Client: My target is soluble cytochrome b562: MKKTLKVLAALTLLGASSWAMAAELADDMDTLAANYKIVLKTDSTDTFKQSLQNMRAAAMDAQKGTPPKLESKAPDSPEMKEFRQGLATLIGQIDQSMALANQGKLEDARKVAEGFKQTRDANHKKFR

My starting nanobody is: QLQLQESGPGLVKPSETLSLTCTVSGGSVSDAAYSWSWIRQPPGKGLEWIGWINDNGIANYNPSLKNRVTISVDTSKNQFSLKLSSVTAADTAVYYCARVDALTQRYTSRGQGTLVTVSS

This is the structural model for those sequences.
């Protein structure tokens, strides 16, 4: 796996002020990012679906993780619930995109997938 | 391969507008998988997020800098820019441009940084 030159940094799905994540959660985020790039560009419905499935599995696993900025919070804290809710929203959008892909509507499925980042932006406009 | 290069004046007078440009090579500011971010580090302080812009021109800004900050993209030059108006000494910092995964909001690359001093 190739590493890019970057400063030690990570973003949580819940906040723009967080630069770090646990290593297990970081692997899930790598999987999300890599497969999202495929989903945005592939001409293959089979590849599109496989990448959505990979994203869904990573998002499900990430819900079990704790972002480093939230390590001091209780599992039922408002901050942790918001983190998990953001991932649940993404999983729902992945399922919507998958349903369209299963109907052979790749262009429509891709339009749903393009919205993943916009929904995330609106849900994470918490700038403290 | 991917390179981000900040450019702009290193000295800005109080009350004027700080203006920086980030030139992207080895990638495209139009790539839907990424967002393009400005961050800064004031002397003796931690990193502060200024804002980001995605490929469709939607920008998000740190509320503490609202109304003073504009981030824009010039796809013809493969650049994105920062304007911060009405600067004071508190805006003295090293400014970085950076690429962010649009979905995960993780930084994937960062420029070397450029010091901007606000001084008479």
């Amino acid at each position: 796996m190739k590493k890019t030159l970057k400063v030690l940094a990570a973003l949580t799905l819940l906040g723009a002020s967080s630069w770090a994540m646990a290593a297990e959660l970081a692997d899930d985020m790598d999987t999300l990012a890599a497969n999202y790039k495929i989903v945005l560009k592939t001409d293959s419905t089979d590849t599109f679906k496989q990448s959505l499935q990979n994203m869904r599995a990573a998002a499900m696993d990430a819900q079990k993780g704790t972002p480093p900025k939230l390590e001091s919070k209780a599992p039922d804290s408002p901050e942790m619930k918001e983190f998990r809710q953001g991932l649940a929203t993404l999983i729902g959008q992945i399922d919507q995109s998958m349903a369209l892909a299963n109907q052979g509507k790749l262009e429509d499925a891709r339009k749903v997938a393009e919205g993943f980042k916009q929904t995330r932006d609106a849900n994470h406009k918490k700038f403290r | 391969q991917l390179q981000l290069q900040e450019s702009g004046p290193g000295l800005v007078k109080p009350s004027e507008t700080l203006s920086l440009t980030c030139t992207v090579s080895g990638g495209s500011v139009s790539d839907a998988a990424y967002s393009w971010s400005w961050i800064r580090q004031p002397p003796g302080k931690g990193l502060e997020w200024i804002g980001w812009i995605n490929d469709n021109g939607i920008a998000n800004y740190n509320p503490s800098l609202k109304n003073r900050v504009t981030i824009s993209v010039d796809t013809s030059k493969n650049q994105f820019s920062l304007k911060l108006s009405s600067v004071t000494a508190a805006d003295t910092a090293v400014y970085y441009c950076a690429r962010v995964d649009a979905l995960t909001q993780r930084y994937t690359s960062r420029g070397q940084g450029t010091l901007v001093t606000v001084s008479s």

How does it sit?

Consultant: Against a mostly helical surface. All structures and binding outcomes here are computed, not measured. Numbering runs sequentially along each chain.

The binder's CDR1 meets target Lys37 and Lys117, and its CDR2 Asp55 forms a salt bridge with that same Lys117. In CDR3, Leu103 nestles among target Leu32, Tyr36, Phe116 and Arg120, while binder Arg106 pairs with target Asp30.

Client: In CDR1, Tyr34 rests against target Lys37 and hydrogen-bonds to it. Would dropping p.Tyr34Glu from my panel mean missing a better binder?

Consultant: Yes, keep it; it is predicted to bind better and becomes the incumbent, the design to build on and beat. Glu34 forms a salt bridge with target Lys37, so charge pairing probably helps.

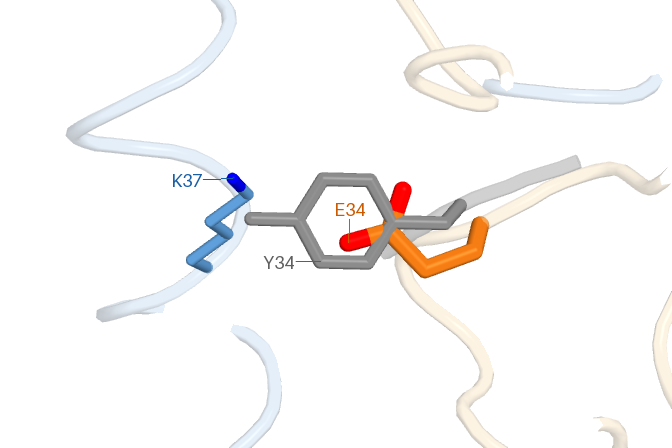
The p.Tyr34Glu swap beside target Lys37, with the old side chain gray, the new one orange and the target blue. Here and below, any dashes link polar atoms that lie close in one sampled model; the text goes by what most predictions agree on, which may be fewer bonds.

Client: CDR3's Thr104 touches target Met29 and Ala33. Is the p.Thr104Ser variant worse than the incumbent?

Consultant: Yes, predicted binding is far worse, with no reliable placement on the target. Serine lacks threonine's methyl group, which may support the packing here.

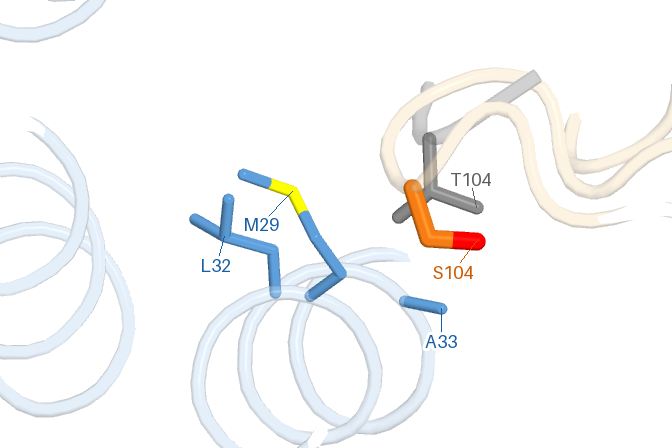
The p.Thr104Ser swap near target Met29, Leu32 and Ala33.

Client: CDR2's Trp52 touches and hydrogen-bonds to target Asp121, and CDR3's Ala102 meets target Lys117. Say we engineer in p.Trp52Thr and p.Ala102Asp. Gain, loss or no real change?

Consultant: A large predicted loss. No dependable pose emerges. Removing a big ring or burying a charge could be responsible, but the swaps aren't separated.

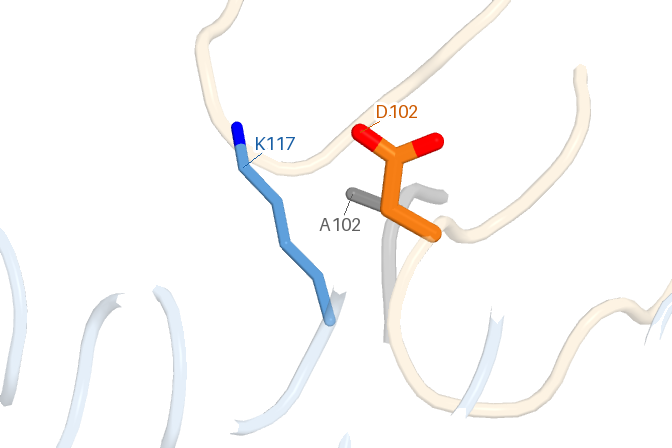
The p.Ala102Asp swap beside target Lys117.

Client: CDR3's Arg106 pairs with target Asp30, touches Met29 and hydrogen-bonds to the Ala26 backbone. How does p.Arg106Asn look?

Consultant: Poor; modelled binding deteriorates sharply and the pose is uncertain. Short, neutral asparagine presumably supplies neither the reach nor the charge.

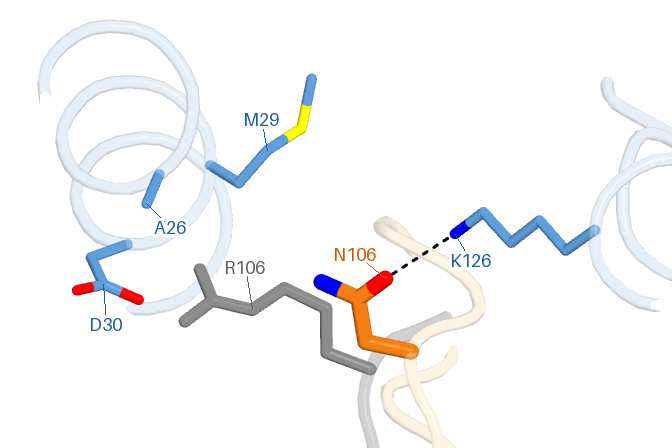
The p.Arg106Asn swap with target Ala26, Met29 and Asp30.

Client: In the incumbent, CDR3's Asp101 forms a salt bridge with target Lys37. I'm tempted to skip p.Asp101Glu. Would I miss a better binder?

Consultant: Yes, predicted binding improves, making this the incumbent. Glu101 lies against target Ala33, which binder Thr104 stops touching. The longer side chain may fit better, but with the salt bridge gone, the contacts don't clearly explain the gain.

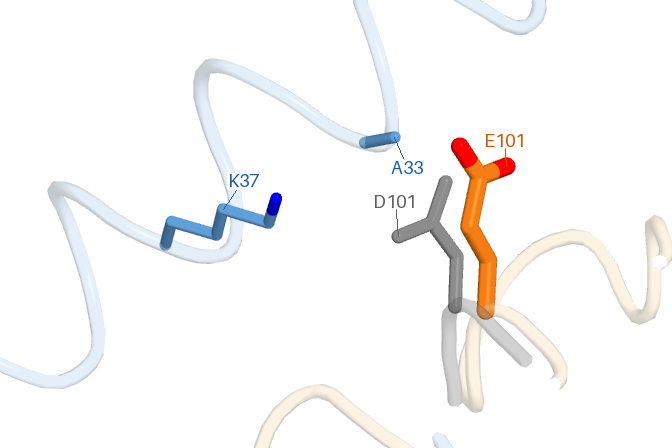
The p.Asp101Glu swap with target Ala33 and Lys37.

Client: Binder Thr104 now touches just target Met29. Is p.Thr104Ser on this background worse than the incumbent?

Consultant: Yes, it is predicted to be worse. Ser104 keeps that contact, but others shift. Binder Glu34 trades its salt bridge for a backbone hydrogen bond with target Lys117, binder Leu103 and Arg106 lose some packing, and binder Glu101 approaches target Asp30, where like charges may repel.

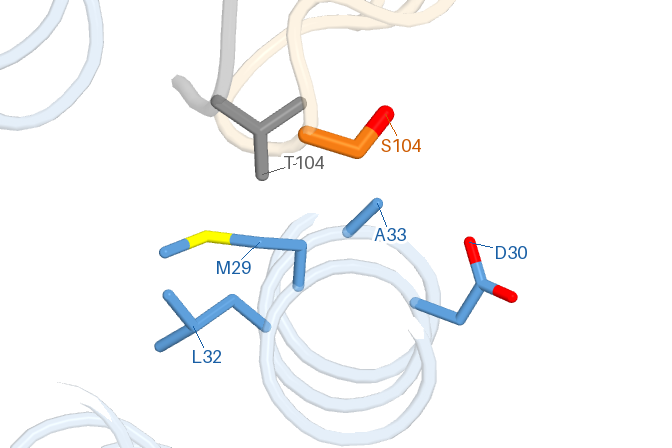
The p.Thr104Ser swap with target Met29, Asp30 and Ala33.

Client: CDR2's Asn54 only grazes target Gln118, and binder Thr104 still meets target Met29. Say we combine p.Asn54Ser with p.Thr104Ser. Gain, loss or neither?

Consultant: A predicted gain, and both swaps enter the incumbent. Ser54 hydrogen-bonds to target Lys117, while Ser104 stays against target Met29. Binder Glu34 makes the same trade as before, and binder Ala32 and Ile58 gain contacts with target Leu40 and Gln118, respectively. Since p.Thr104Ser alone hurts, Ser54 appears to make the difference.

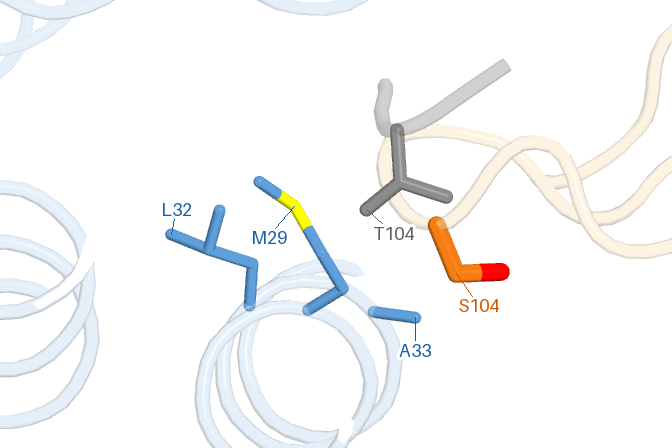
The p.Thr104Ser swap beside target Met29, Leu32 and Ala33.

Client: Binder Leu103 sits among target Leu32, Tyr36, Phe116 and Arg120, and binder Arg106 pairs with target Asp30. How does p.Leu103Tyr with p.Arg106Asn look?

Consultant: Poor; computed binding falls steeply, leaving no trustworthy pose. Tyrosine may crowd the pocket, but p.Arg106Asn is damaging alone on an earlier background, so I can't blame the tyrosine.

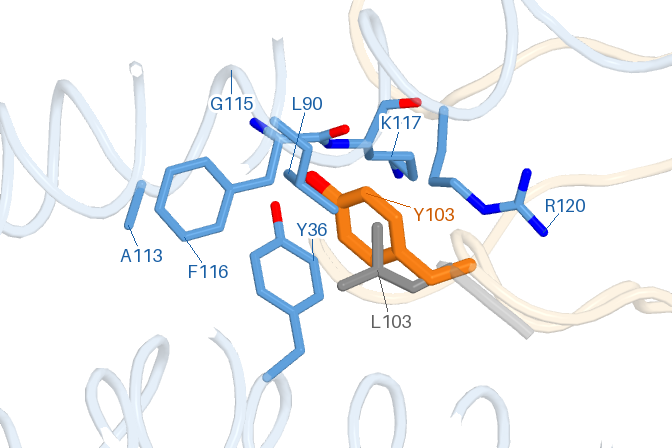
The p.Leu103Tyr swap laid onto the earlier design's pose, near target Tyr36, Leu90, Phe116 and Arg120.

Client: In CDR2, Trp52 now touches target Asp121 and His124, and Asn60 touches that aspartate too. Would omitting p.Trp52Leu with p.Asn60His cost me a better binder?

Consultant: Yes, keep the pair; it is expected to bind better and becomes the incumbent. Leu52 retains both contacts, while His60 hydrogen-bonds to target Gln118 and lies against Asp121 and Ala122. Binder Ser54 also gains a bond to target Gln118, and binder Leu103 reaches target Met55 and Leu90. The fit seems closer, though neither swap can take sole credit.

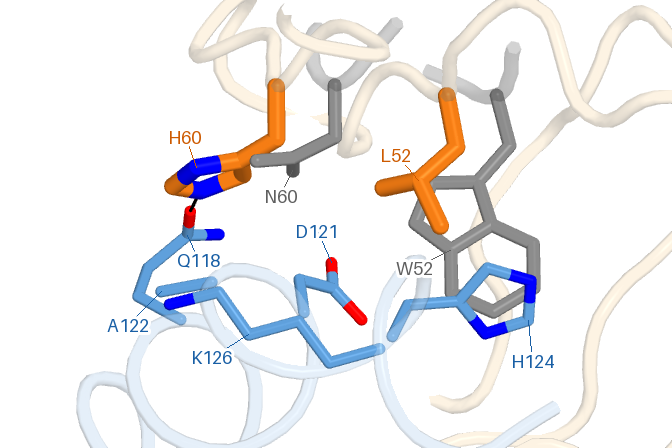
The p.Trp52Leu and p.Asn60His swaps with target Gln118, Asp121, Ala122 and His124.

Client: Binder Leu52 meets target Asp121 and His124, and binder Ser54 hydrogen-bonds to target Lys117 and Gln118. Is p.Leu52Ile with p.Ser54Met worse than the incumbent?

Consultant: Yes, far worse in the prediction. Both positions keep their neighbours, but serine's hydrogen bonds vanish, as does the one from binder His60 to target Gln118. That polar loss is a plausible cause, although isoleucine's branching may contribute.

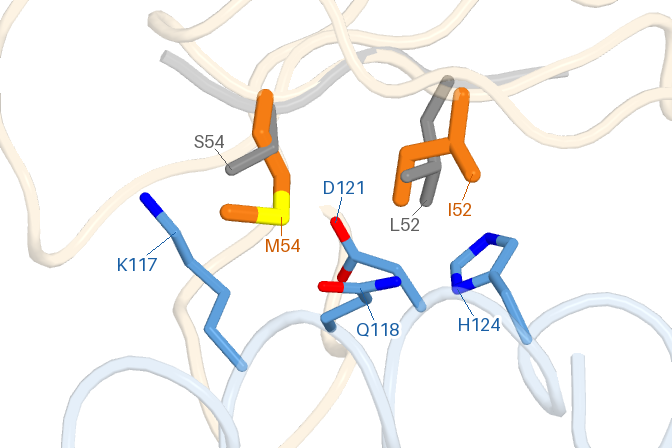
The p.Leu52Ile and p.Ser54Met swaps with target Lys117, Gln118, Asp121 and His124.

Client: Binder His60 contacts target Gln118, Asp121 and Ala122. Say we introduce p.His60Ile. Gain, loss or no real change?

Consultant: A predicted loss. Isoleucine preserves the packing but cannot hydrogen-bond to target Gln118, suggesting that bond matters.

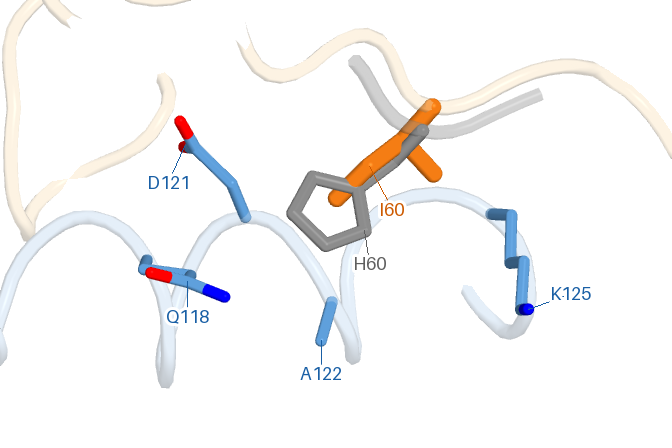
The p.His60Ile swap with target Gln118, Asp121 and Ala122.

Client: How does p.Leu52His look, replacing the leucine against target Asp121 and His124?

Consultant: Poor; predicted binding drops a long way. His52 keeps both contacts and adds a hydrogen bond to the backbone of target Asp121, but binder Ser54 loses its bond to target Lys117. The polar ring may unsettle the loop.

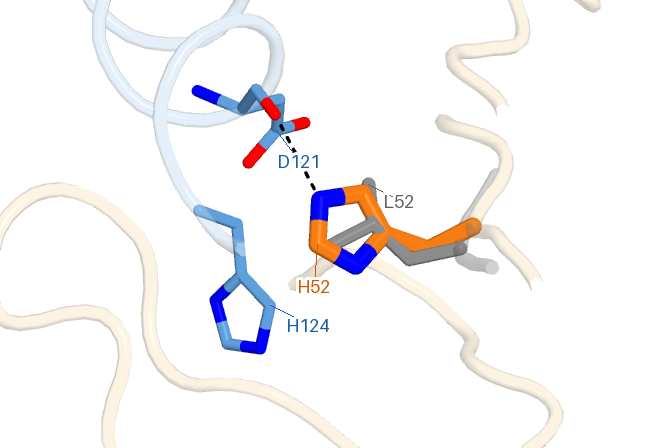
The p.Leu52His swap with target Asp121 and His124.

Client: CDR1's Ser35 hydrogen-bonds to target Asp121, and binder His60 to target Gln118. If I drop p.Ser35Tyr with p.His60Ile, do I miss a better binder?

Consultant: No, drop it; modelled binding declines greatly, without a credible pose. The loss exceeds that of p.His60Ile alone, so tyrosine probably adds harm by crowding serine's place.

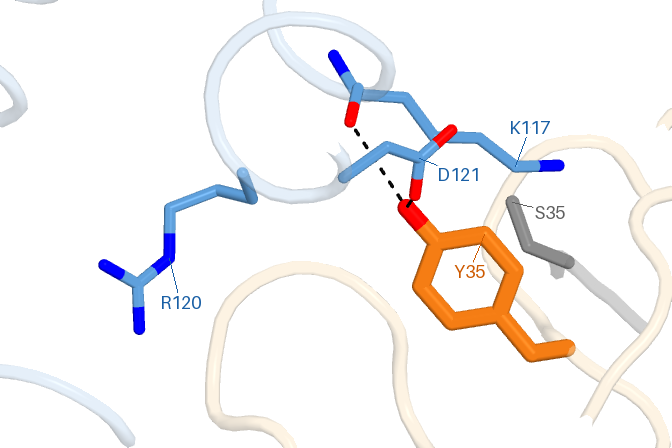
The p.Ser35Tyr swap with target Lys117, Arg120 and Asp121.

Client: Back to binder Leu52, against target Asp121 and His124. Is p.Leu52Lys worse than the incumbent?

Consultant: Yes, it is predicted to be much worse, and its placement is unresolved. Despite the nearby aspartate, partly burying lysine's charge may cost too much.

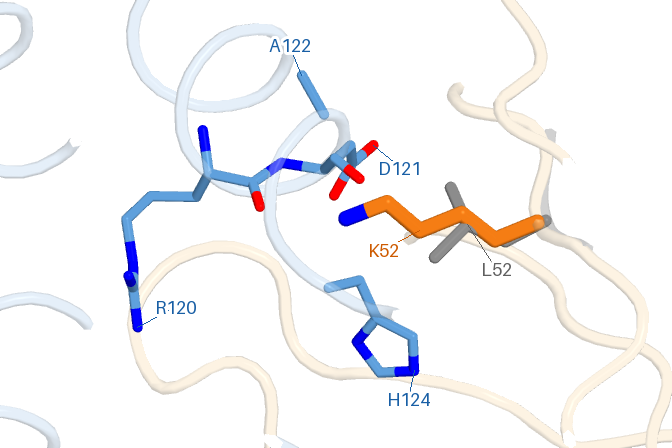
The p.Leu52Lys swap laid onto the earlier design's pose, near target Asp121 and His124.

Client: Binder Ser104 touches target Met29. Say we build p.Ser104Phe. Gain, loss or little change?

Consultant: A heavy computed loss, with no convincing pose. The ring is probably too bulky so close to the target helix.

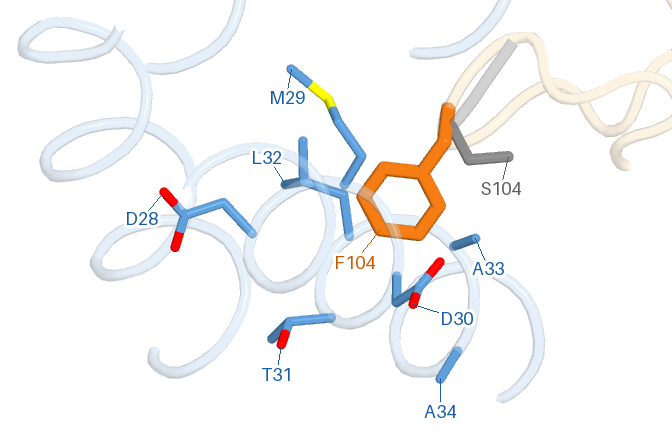
The p.Ser104Phe swap laid onto the earlier design's pose, near target Met29, Asp30, Leu32 and Ala33.

Client: Which design comes out best overall?

Consultant: The one carrying p.Tyr34Glu, p.Trp52Leu, p.Asn54Ser, p.Asn60His, p.Asp101Glu and p.Thr104Ser: QLQLQESGPGLVKPSETLSLTCTVSGGSVSDAAESWSWIRQPPGKGLEWIGLISDNGIAHYNPSLKNRVTISVDTSKNQFSLKLSSVTAADTAVYYCARVEALSQRYTSRGQGTLVTVSS

It is predicted to bind far better than the start, with a confidently modelled interface.

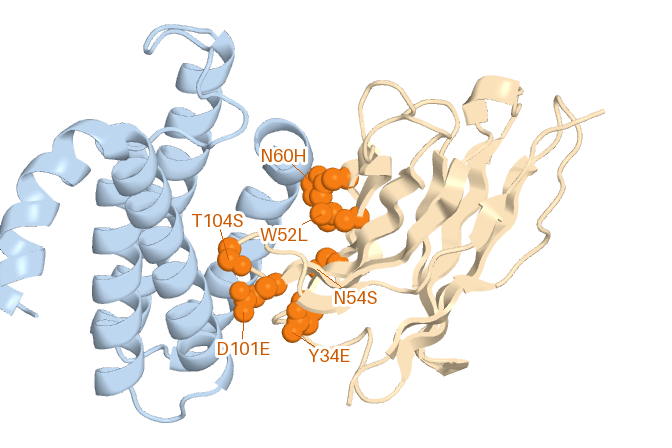
The final complex, with the target pale blue, the binder pale orange and side chains that differ from the start as orange spheres.

Client: So what does this target want from a binder?

Consultant: The predictions favor a hydrophobic anchor ringed by polar contacts. Binder Leu103 fills the pocket lined by target Leu32, Tyr36, Met55, Leu90 and Phe116. Complementary charges surround it: binder Asp55, Glu101 and Arg106 end up paired with target Lys117, Lys37 and Asp30, respectively. Glutamate is favored at binder position 34, although its final contact is a backbone hydrogen bond.

In CDR2, they favor nonpolar leucine at 52, with small, polar Ser54 and hydrogen-bonding His60 engaging the target's Lys117 and Gln118 patch. Binder positions 35 and 104 appear to need small side chains, with serine at 104 succeeding only alongside Ser54.

They argue against bulky rings at those small positions, histidine or lysine at 52, nonpolar replacements that remove CDR2's hydrogen bonds, and giving up the long, positive side chain at 106.